Nanobody edits against the endoribonuclease MazF

Target, bacterial endoribonuclease MazF: MSIKQFDIIYIDLNPTRGREKQNIRPCLVINNQMMIDGTEFVWVVPITNRELRYPTDIELKTKKGLVSGVIDTIQIRALDLNARQHNYKDALQDNLKSKVLKAIQTYLNPNY

Starting nanobody (both chains numbered sequentially): ELQLVESGGGLVQAGGSLTVSCAASGDVGRINIMGWSRQAPGKERELVAEIFNDGWANYADTVKGRFTISRDNAKNTLYLQMNSLKPEDTAMYYCAADDFTVTPGEYNHWGQGTQVTVSG

Predicted starting complex, target first:
Amino acid sequence: MSIKQFDIIYIDLNPTRGREKQNIRPCLVINNQMMIDGTEFVWVVPITNRELRYPTDIELKTKKGLVSGVIDTIQIRALDLNARQHNYKDALQDNLKSKVLKAIQTYLNPNY
Amino acid sequence: ELQLVESGGGLVQAGGSLTVSCAASGDVGRINIMGWSRQAPGKERELVAEIFNDGWANYADTVKGRFTISRDNAKNTLYLQMNSLKPEDTAMYYCAADDFTVTPGEYNHWGQGTQVTVSG
């Protein structure tokens, strides 16, 4: 019923500026359920078609195999689900959850 | 009313190639995502590929690298180029479109299907 952490959703990313990923795209939900329920916001990373380039890039594998691509952890967005059209499509395979979180944490490390 | 008409199916030998097409007509302005799904006898319909109106494409794992989806927005025509075909690709192939004003990627409009049979 509600969107959950590690769901893959199709969501409209517009409006955007500059080099931000735009239009409707598959996105991975990364914030925890308490924050989703308490704030009505999701933090998402878009899925892209490009090849793996950066150490933080992760090839997407989903539970139903319905969505493919690369998890682009650089372009985290905070989105209001009530204001945006969206649709649940799939969920991240359990064995990738830790890898995704560690990739995001790399960008938060002040020693880079 | 939105109409979707598939064509291009047929019999092909394993390892061969085939292109199927889907012409959309009528109320095409509400489409954001078009796609191909397939159904083999006794199996559930499964997503093959889908493409957004800006060209972003998604493929099921089973066809990635072998199939290419494309869309000509000026002609409202969807294509699926299928290469390196295998007997397990044998199925009825259906064109689908969403109603973007409701739920993106929820396919509410379907064609009648075109049969692809891979022998060998």

All structures and binding outcomes here are computed predictions rather than measurements.

1. Binder Trp56, in CDR2, has no assignable contacts because the starting complex is uncertain. What is the effect of Trp56 to Phe on binding? Prediction: Positive. The binder settles into place, with Phe56 against target Arg25, Pro26, Ile47, Thr48 and Asn49. The smaller ring probably fits this patch better. This candidate becomes the parent sequence.

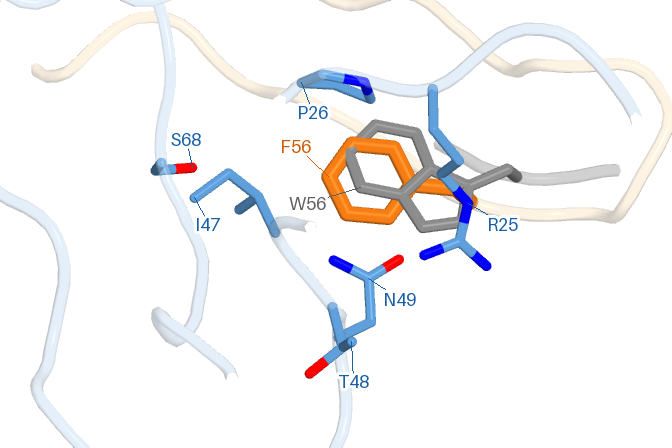
Trp56 to Phe, old side chain gray and new orange, with target Arg25, Pro26, Ile47, Thr48 and Asn49 in blue. Dashes in these pictures mark polar contacts in a single prediction; the text counts only contacts that most of the models share.

2. Binder Gly105, in CDR3, grazes target Tyr10, Asn87 and Lys89. Is Gly105 to Trp a gain, a loss or a wash? Prediction: A loss. Trp105 meets target Tyr10 and Asn87, with a backbone hydrogen bond to the latter. Binder Pro104 loses target Ile24, Gln85 and His86, while binder Phe100 picks up the first two, suggesting that the bulk displaces the loop.

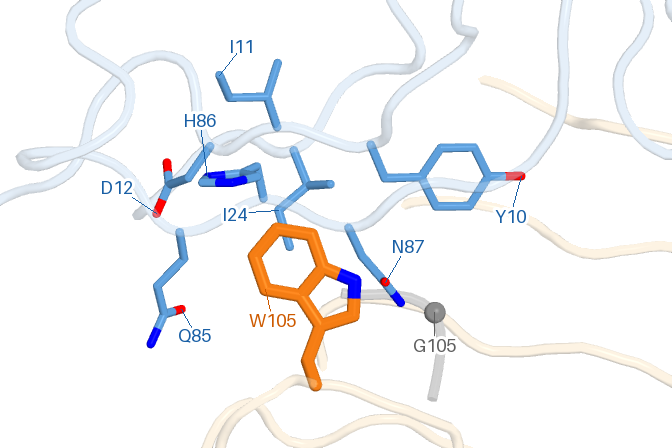
Gly105 to Trp near target Tyr10 and Asn87, with the old binder overlaid on the new pose.

3. Binder Asn58, in CDR2, hydrogen-bonds to the target's Tyr10 and its Leu66 and Ser68 backbones, and touches its Val67. How does Asn58 to Phe affect the favourability of binding? Prediction: It drops sharply. No reliable complex emerges, perhaps because the ring is too large and cannot replace those bonds.

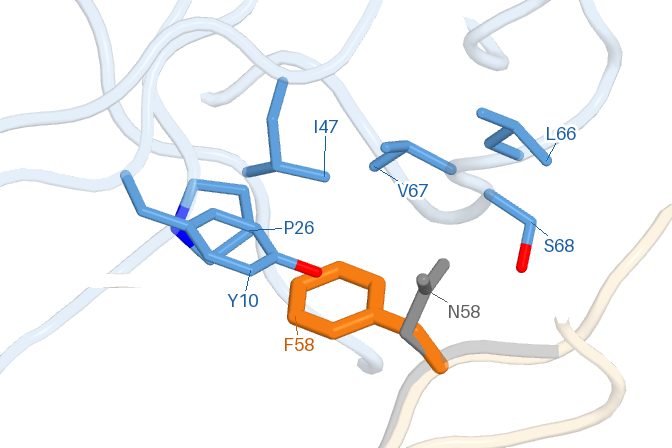
Asn58 to Phe with target Tyr10, Leu66, Val67 and Ser68.

4. In CDR3, binder Phe100 brushes target Gln85, and binder Thr103 brushes target His86 and Asn87. How would a candidate with Phe100 to Gly and Thr103 to Leu fare? Prediction: Likely better than the parent sequence. Gly100 makes no lasting contact, while Leu103 rests on target Asn87. Either shedding a little-used ring or improving packing could explain it. Both edits carry forward.

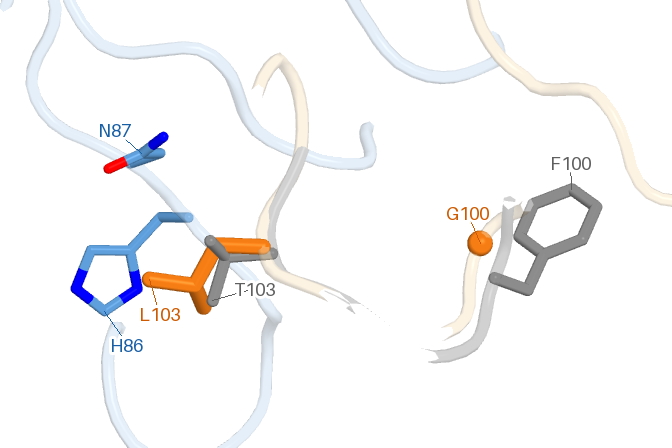
Phe100 to Gly and Thr103 to Leu with target His86 and Asn87.

5. Binder Tyr59, in CDR2, skims target Gly65, Leu66 and Ser68. Does binding get worse or better with Tyr59 to Leu? Prediction: Most likely neither. Leu59 just reaches target Ser68, so the ring seems to contribute little. The parent sequence keeps Tyr.

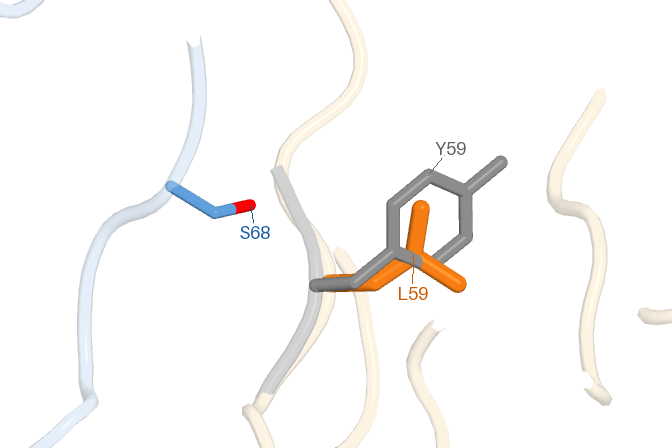
Tyr59 to Leu with target Ser68.

6. Binder Ile33, in CDR1, lies against target Tyr10. What does Ile33 to Arg do to recognition? Prediction: Recognition suffers. Arg33 finds no stable partner, and binder Asn32 loses target Ile24. A flexible, charged chain is probably a poor substitute for compact hydrophobic packing on the ring.

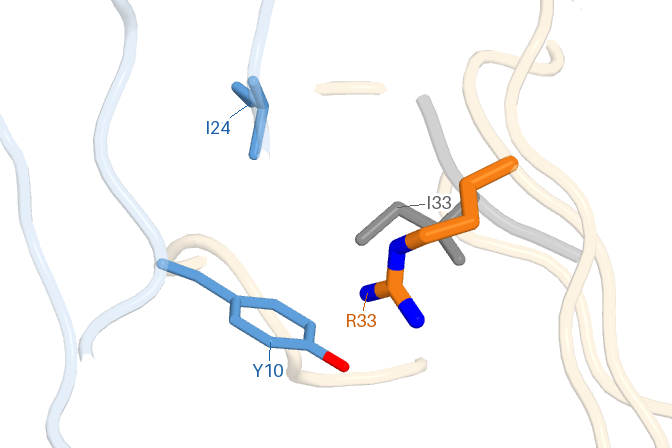
Ile33 to Arg with target Tyr10 and Ile24.

7. Binder Asn58 hydrogen-bonds to target Tyr10, Leu66 and Ser68, and the backbone of binder Gly105 now bonds to target Lys89. What is the effect of Asn58 to Tyr plus Gly105 to Arg? Prediction: Strongly negative. The binder cannot be placed reliably. Crowding is plausible at either site, but their effects cannot be separated.

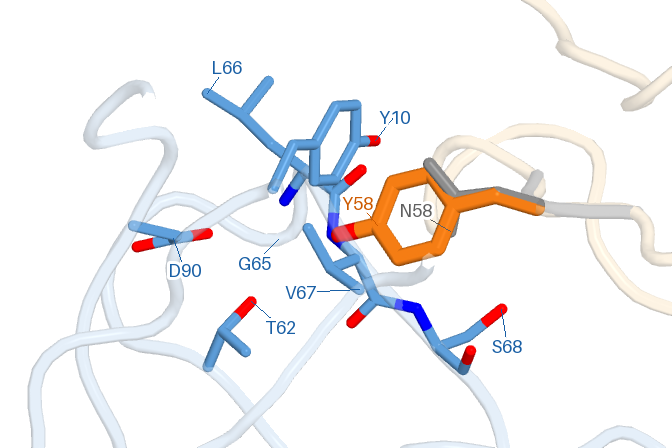
Asn58 to Tyr, overlaid on the earlier pose near target Tyr10, Leu66 and Ser68.

8. Binder Asn58 still links target Tyr10 with the target loop from Leu66 to Ser68. Asn58 to Ser: gain, loss or wash? Prediction: A gain. Ser58 keeps only the bond to the target's Ser68 backbone, but binder Leu47 reaches target Leu66 and binder Glu50 forms a salt bridge with target Lys89. A shorter polar group may let the surfaces close together. The edit is kept.

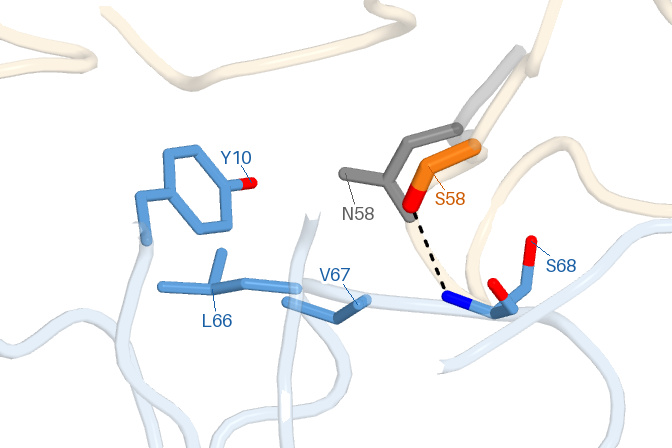
Asn58 to Ser with target Tyr10, Leu66, Val67 and Ser68.

9. In CDR2, binder Phe52 nestles against target Tyr10, Ile24 and Pro26, and binder Asp54 forms a salt bridge with target Arg25. How is binding favourability affected by Phe52 to Leu with Asp54 to Ser? Prediction: It falls steeply. The complex becomes uncertain, possibly because aromatic packing and a charge pair disappear together.

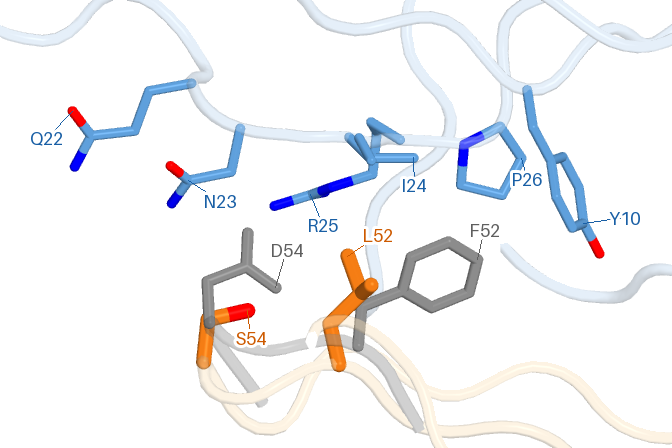
Phe52 to Leu and Asp54 to Ser, overlaid on the earlier pose near target Tyr10, Ile24, Arg25 and Pro26.

10. Binder Ala57, in CDR2, hydrogen-bonds through its backbone to target Asn49. Were the binder to carry Ala57 to Ile, how would it fare? Prediction: Likely better than the parent sequence. Ile57 makes the same bond, so the contacts do not explain the improvement. The edit carries forward.

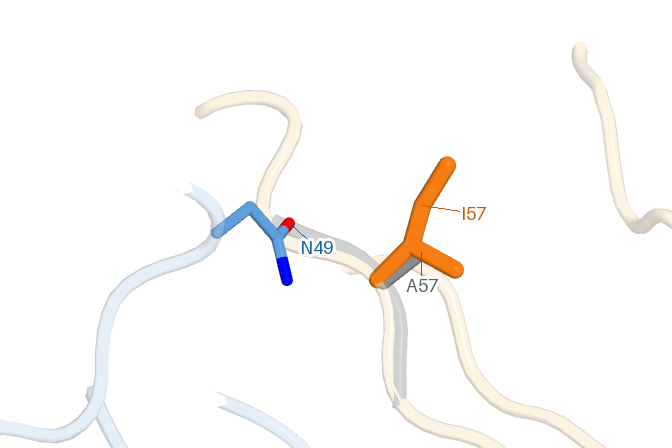
Ala57 to Ile with target Asn49.

11. In this parent sequence, binder Gly105 lightly touches target Tyr10, Asn87 and Lys89. Is binding worse or better with Gly105 to Trp? Prediction: Much worse, most likely. This time no dependable arrangement appears, which suggests little room for a large ring.

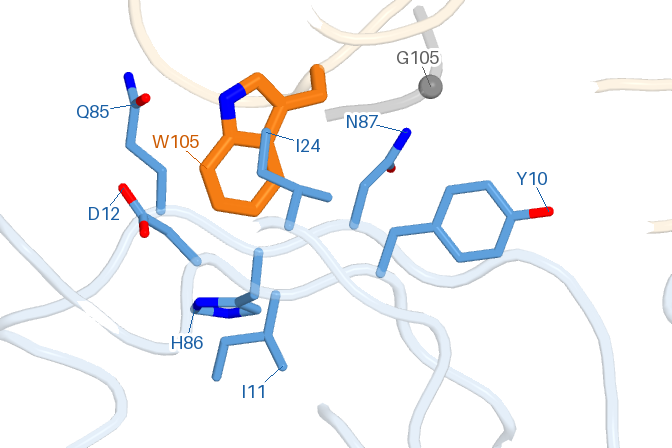
Gly105 to Trp, overlaid on the earlier pose near target Tyr10 and Asn87.

12. Binder Ser58 bonds to the target's Ser68 backbone, and binder Leu103 rests on target Asn87. How does recognition respond to Ser58 to Arg with Leu103 to Phe? Prediction: It suffers greatly. The binder's position is unresolved. Bulk at 58 is a plausible cause, though neither edit is tested alone.

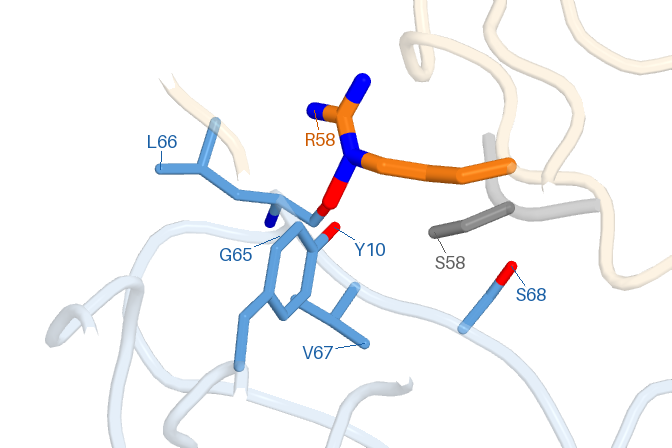
Ser58 to Arg with target Tyr10 and Gly65 through Ser68.

13. Binder Gly105 sits at the fringe of target Tyr10, Asn87 and Lys89. What is the effect of Gly105 to Glu? Prediction: Strongly negative. No convincing complex forms, despite the nearby positive lysine. Glycine's small size or backbone freedom probably matters more than charge pairing.

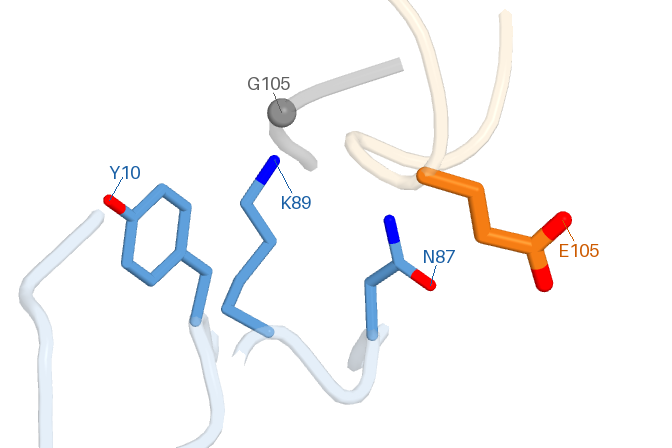
Gly105 to Glu, overlaid on the earlier pose near target Tyr10, Asn87 and Lys89.

14. Binder Glu50, in CDR2, leans on target Tyr10 and hydrogen-bonds to it. Glu50 to Phe: gain, loss or wash? Prediction: A large loss. The binder has no settled placement, presumably because Phe adds bulk and cannot accept the hydrogen bond.

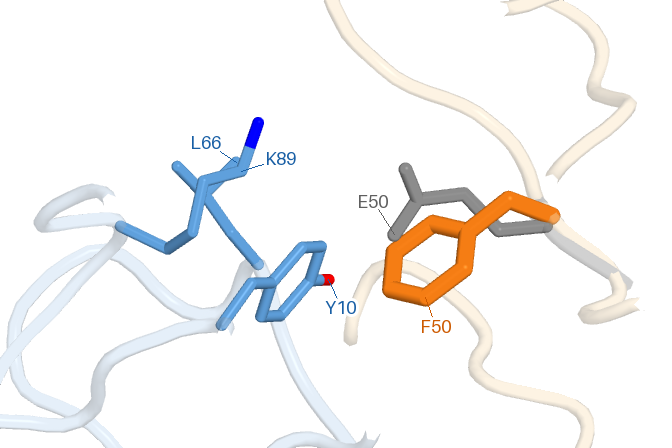
Glu50 to Phe, overlaid on the earlier pose near target Tyr10, Leu66 and Lys89.

15. Binder Ser58 hydrogen-bonds to the target's Ser68 backbone. How does Ser58 to Val affect binding favourability? Prediction: It goes down. Val58 touches target Val67 and binder Leu103 gains target Gln85, but this packing apparently fails to repay the lost bond.

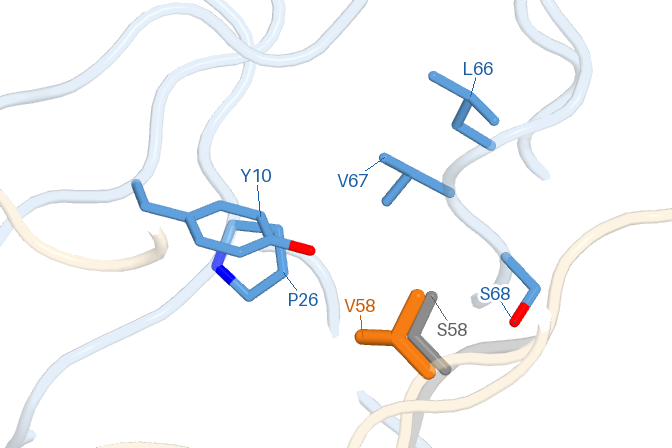
Ser58 to Val with target Tyr10, Leu66, Val67 and Ser68.

16. With binder Ser58 bonded to target Ser68, how would Ser58 to Trp fare? Prediction: Likely far worse than the parent sequence. Trp58 covers target Leu66, Val67 and Ser68, but binder Glu50 loses its packing against target Tyr10. Binder Tyr59 and Asp61 also lose backbone hydrogen bonds to target Ser68 and Gly65, respectively. The ring seems to wedge the surfaces apart.

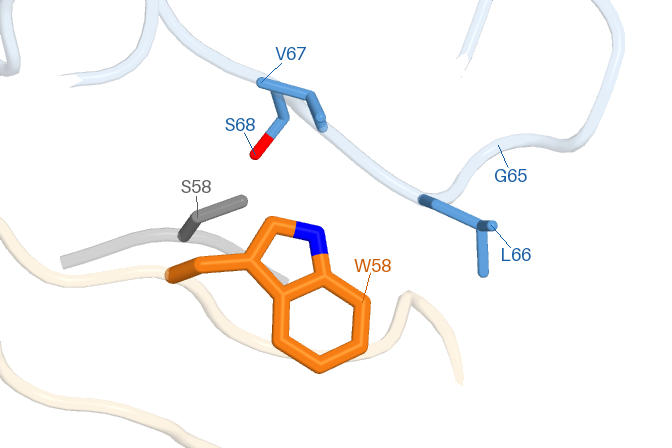
Ser58 to Trp with target Gly65 through Ser68.

17. Binder Asp54 pairs with target Arg25. Does binding get worse or better with Asp54 to Ser alone? Prediction: Worse, most likely. Ser54 touches target Asn23 instead, and binder Phe56 loses target Arg25, so the salt bridge may hold that arginine in place. The steeper fall in candidate 9 hints that Phe52 to Leu has its own cost, although the parent sequences differ.

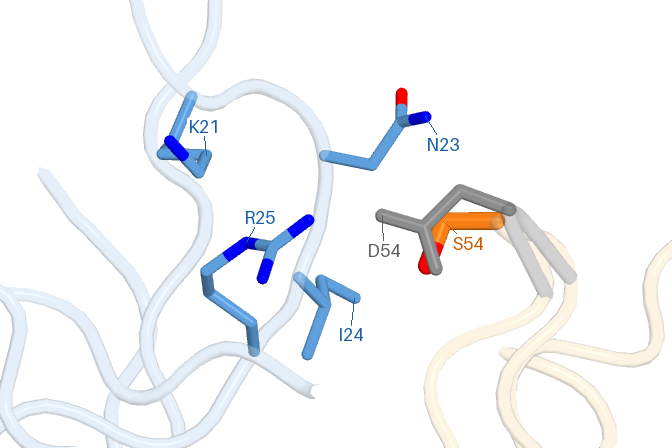
Asp54 to Ser with target Asn23 and Arg25.

18. The hydroxyl of binder Ser58 engages the target's Ser68 backbone. What does Ser58 to Gly do to recognition? Prediction: Recognition suffers badly. Gly58 only grazes target Ser68, suggesting that small size is not enough without a hydrogen-bonding group.

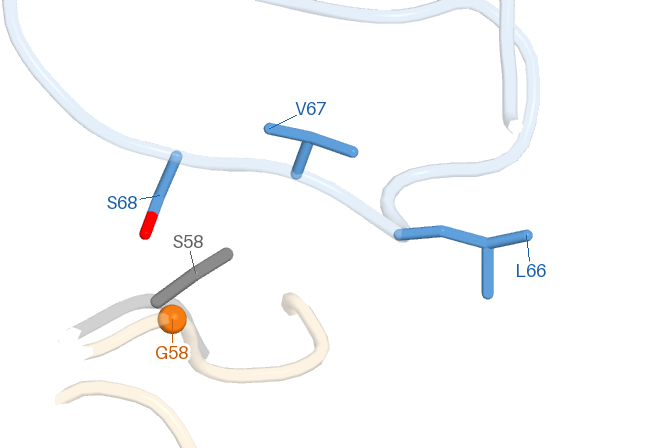
Ser58 to Gly with target Leu66, Val67 and Ser68.

The best design is candidate 10, which carries Trp56 to Phe, Ala57 to Ile, Asn58 to Ser, Phe100 to Gly and Thr103 to Leu. It is predicted to bind far better than the start, with a confidently modelled interface.

Final sequence: ELQLVESGGGLVQAGGSLTVSCAASGDVGRINIMGWSRQAPGKERELVAEIFNDGFISYADTVKGRFTISRDNAKNTLYLQMNSLKPEDTAMYYCAADDGTVLPGEYNHWGQGTQVTVSG

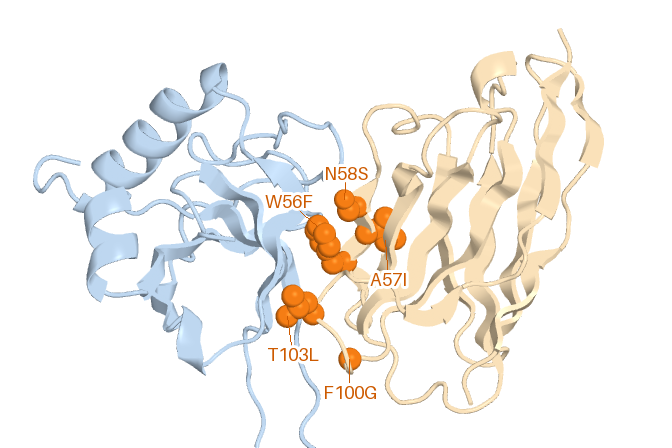
The final complex, target pale blue and binder pale orange, with side chains that differ from the start as orange spheres.

Against MazF, the predictions favor an interface led by the binder's CDR2. They favor Phe at 52 and 56 around target Pro26, Glu50 bonded to target Tyr10, and Asp54 paired with target Arg25. Binder position 58 does best with a small hydrogen-bonding side chain, Ser, within a stretch whose backbone bonds to target Asn49, Ser68 and Gly65. Ile is preferred to Ala at binder 57, while 59 tolerates Leu.

Around this core, binder Ile33 and Pro104 supply compact nonpolar surfaces for target Tyr10, binder Leu103 meets target Asn87, and binder Lys64 pairs with target Glu59. On the binder, the predictions favor keeping Gly105 and avoiding Arg at 33, Phe at 50, loss of the acid at 54, Trp at 56, and bulky, nonpolar or absent side chains at 58.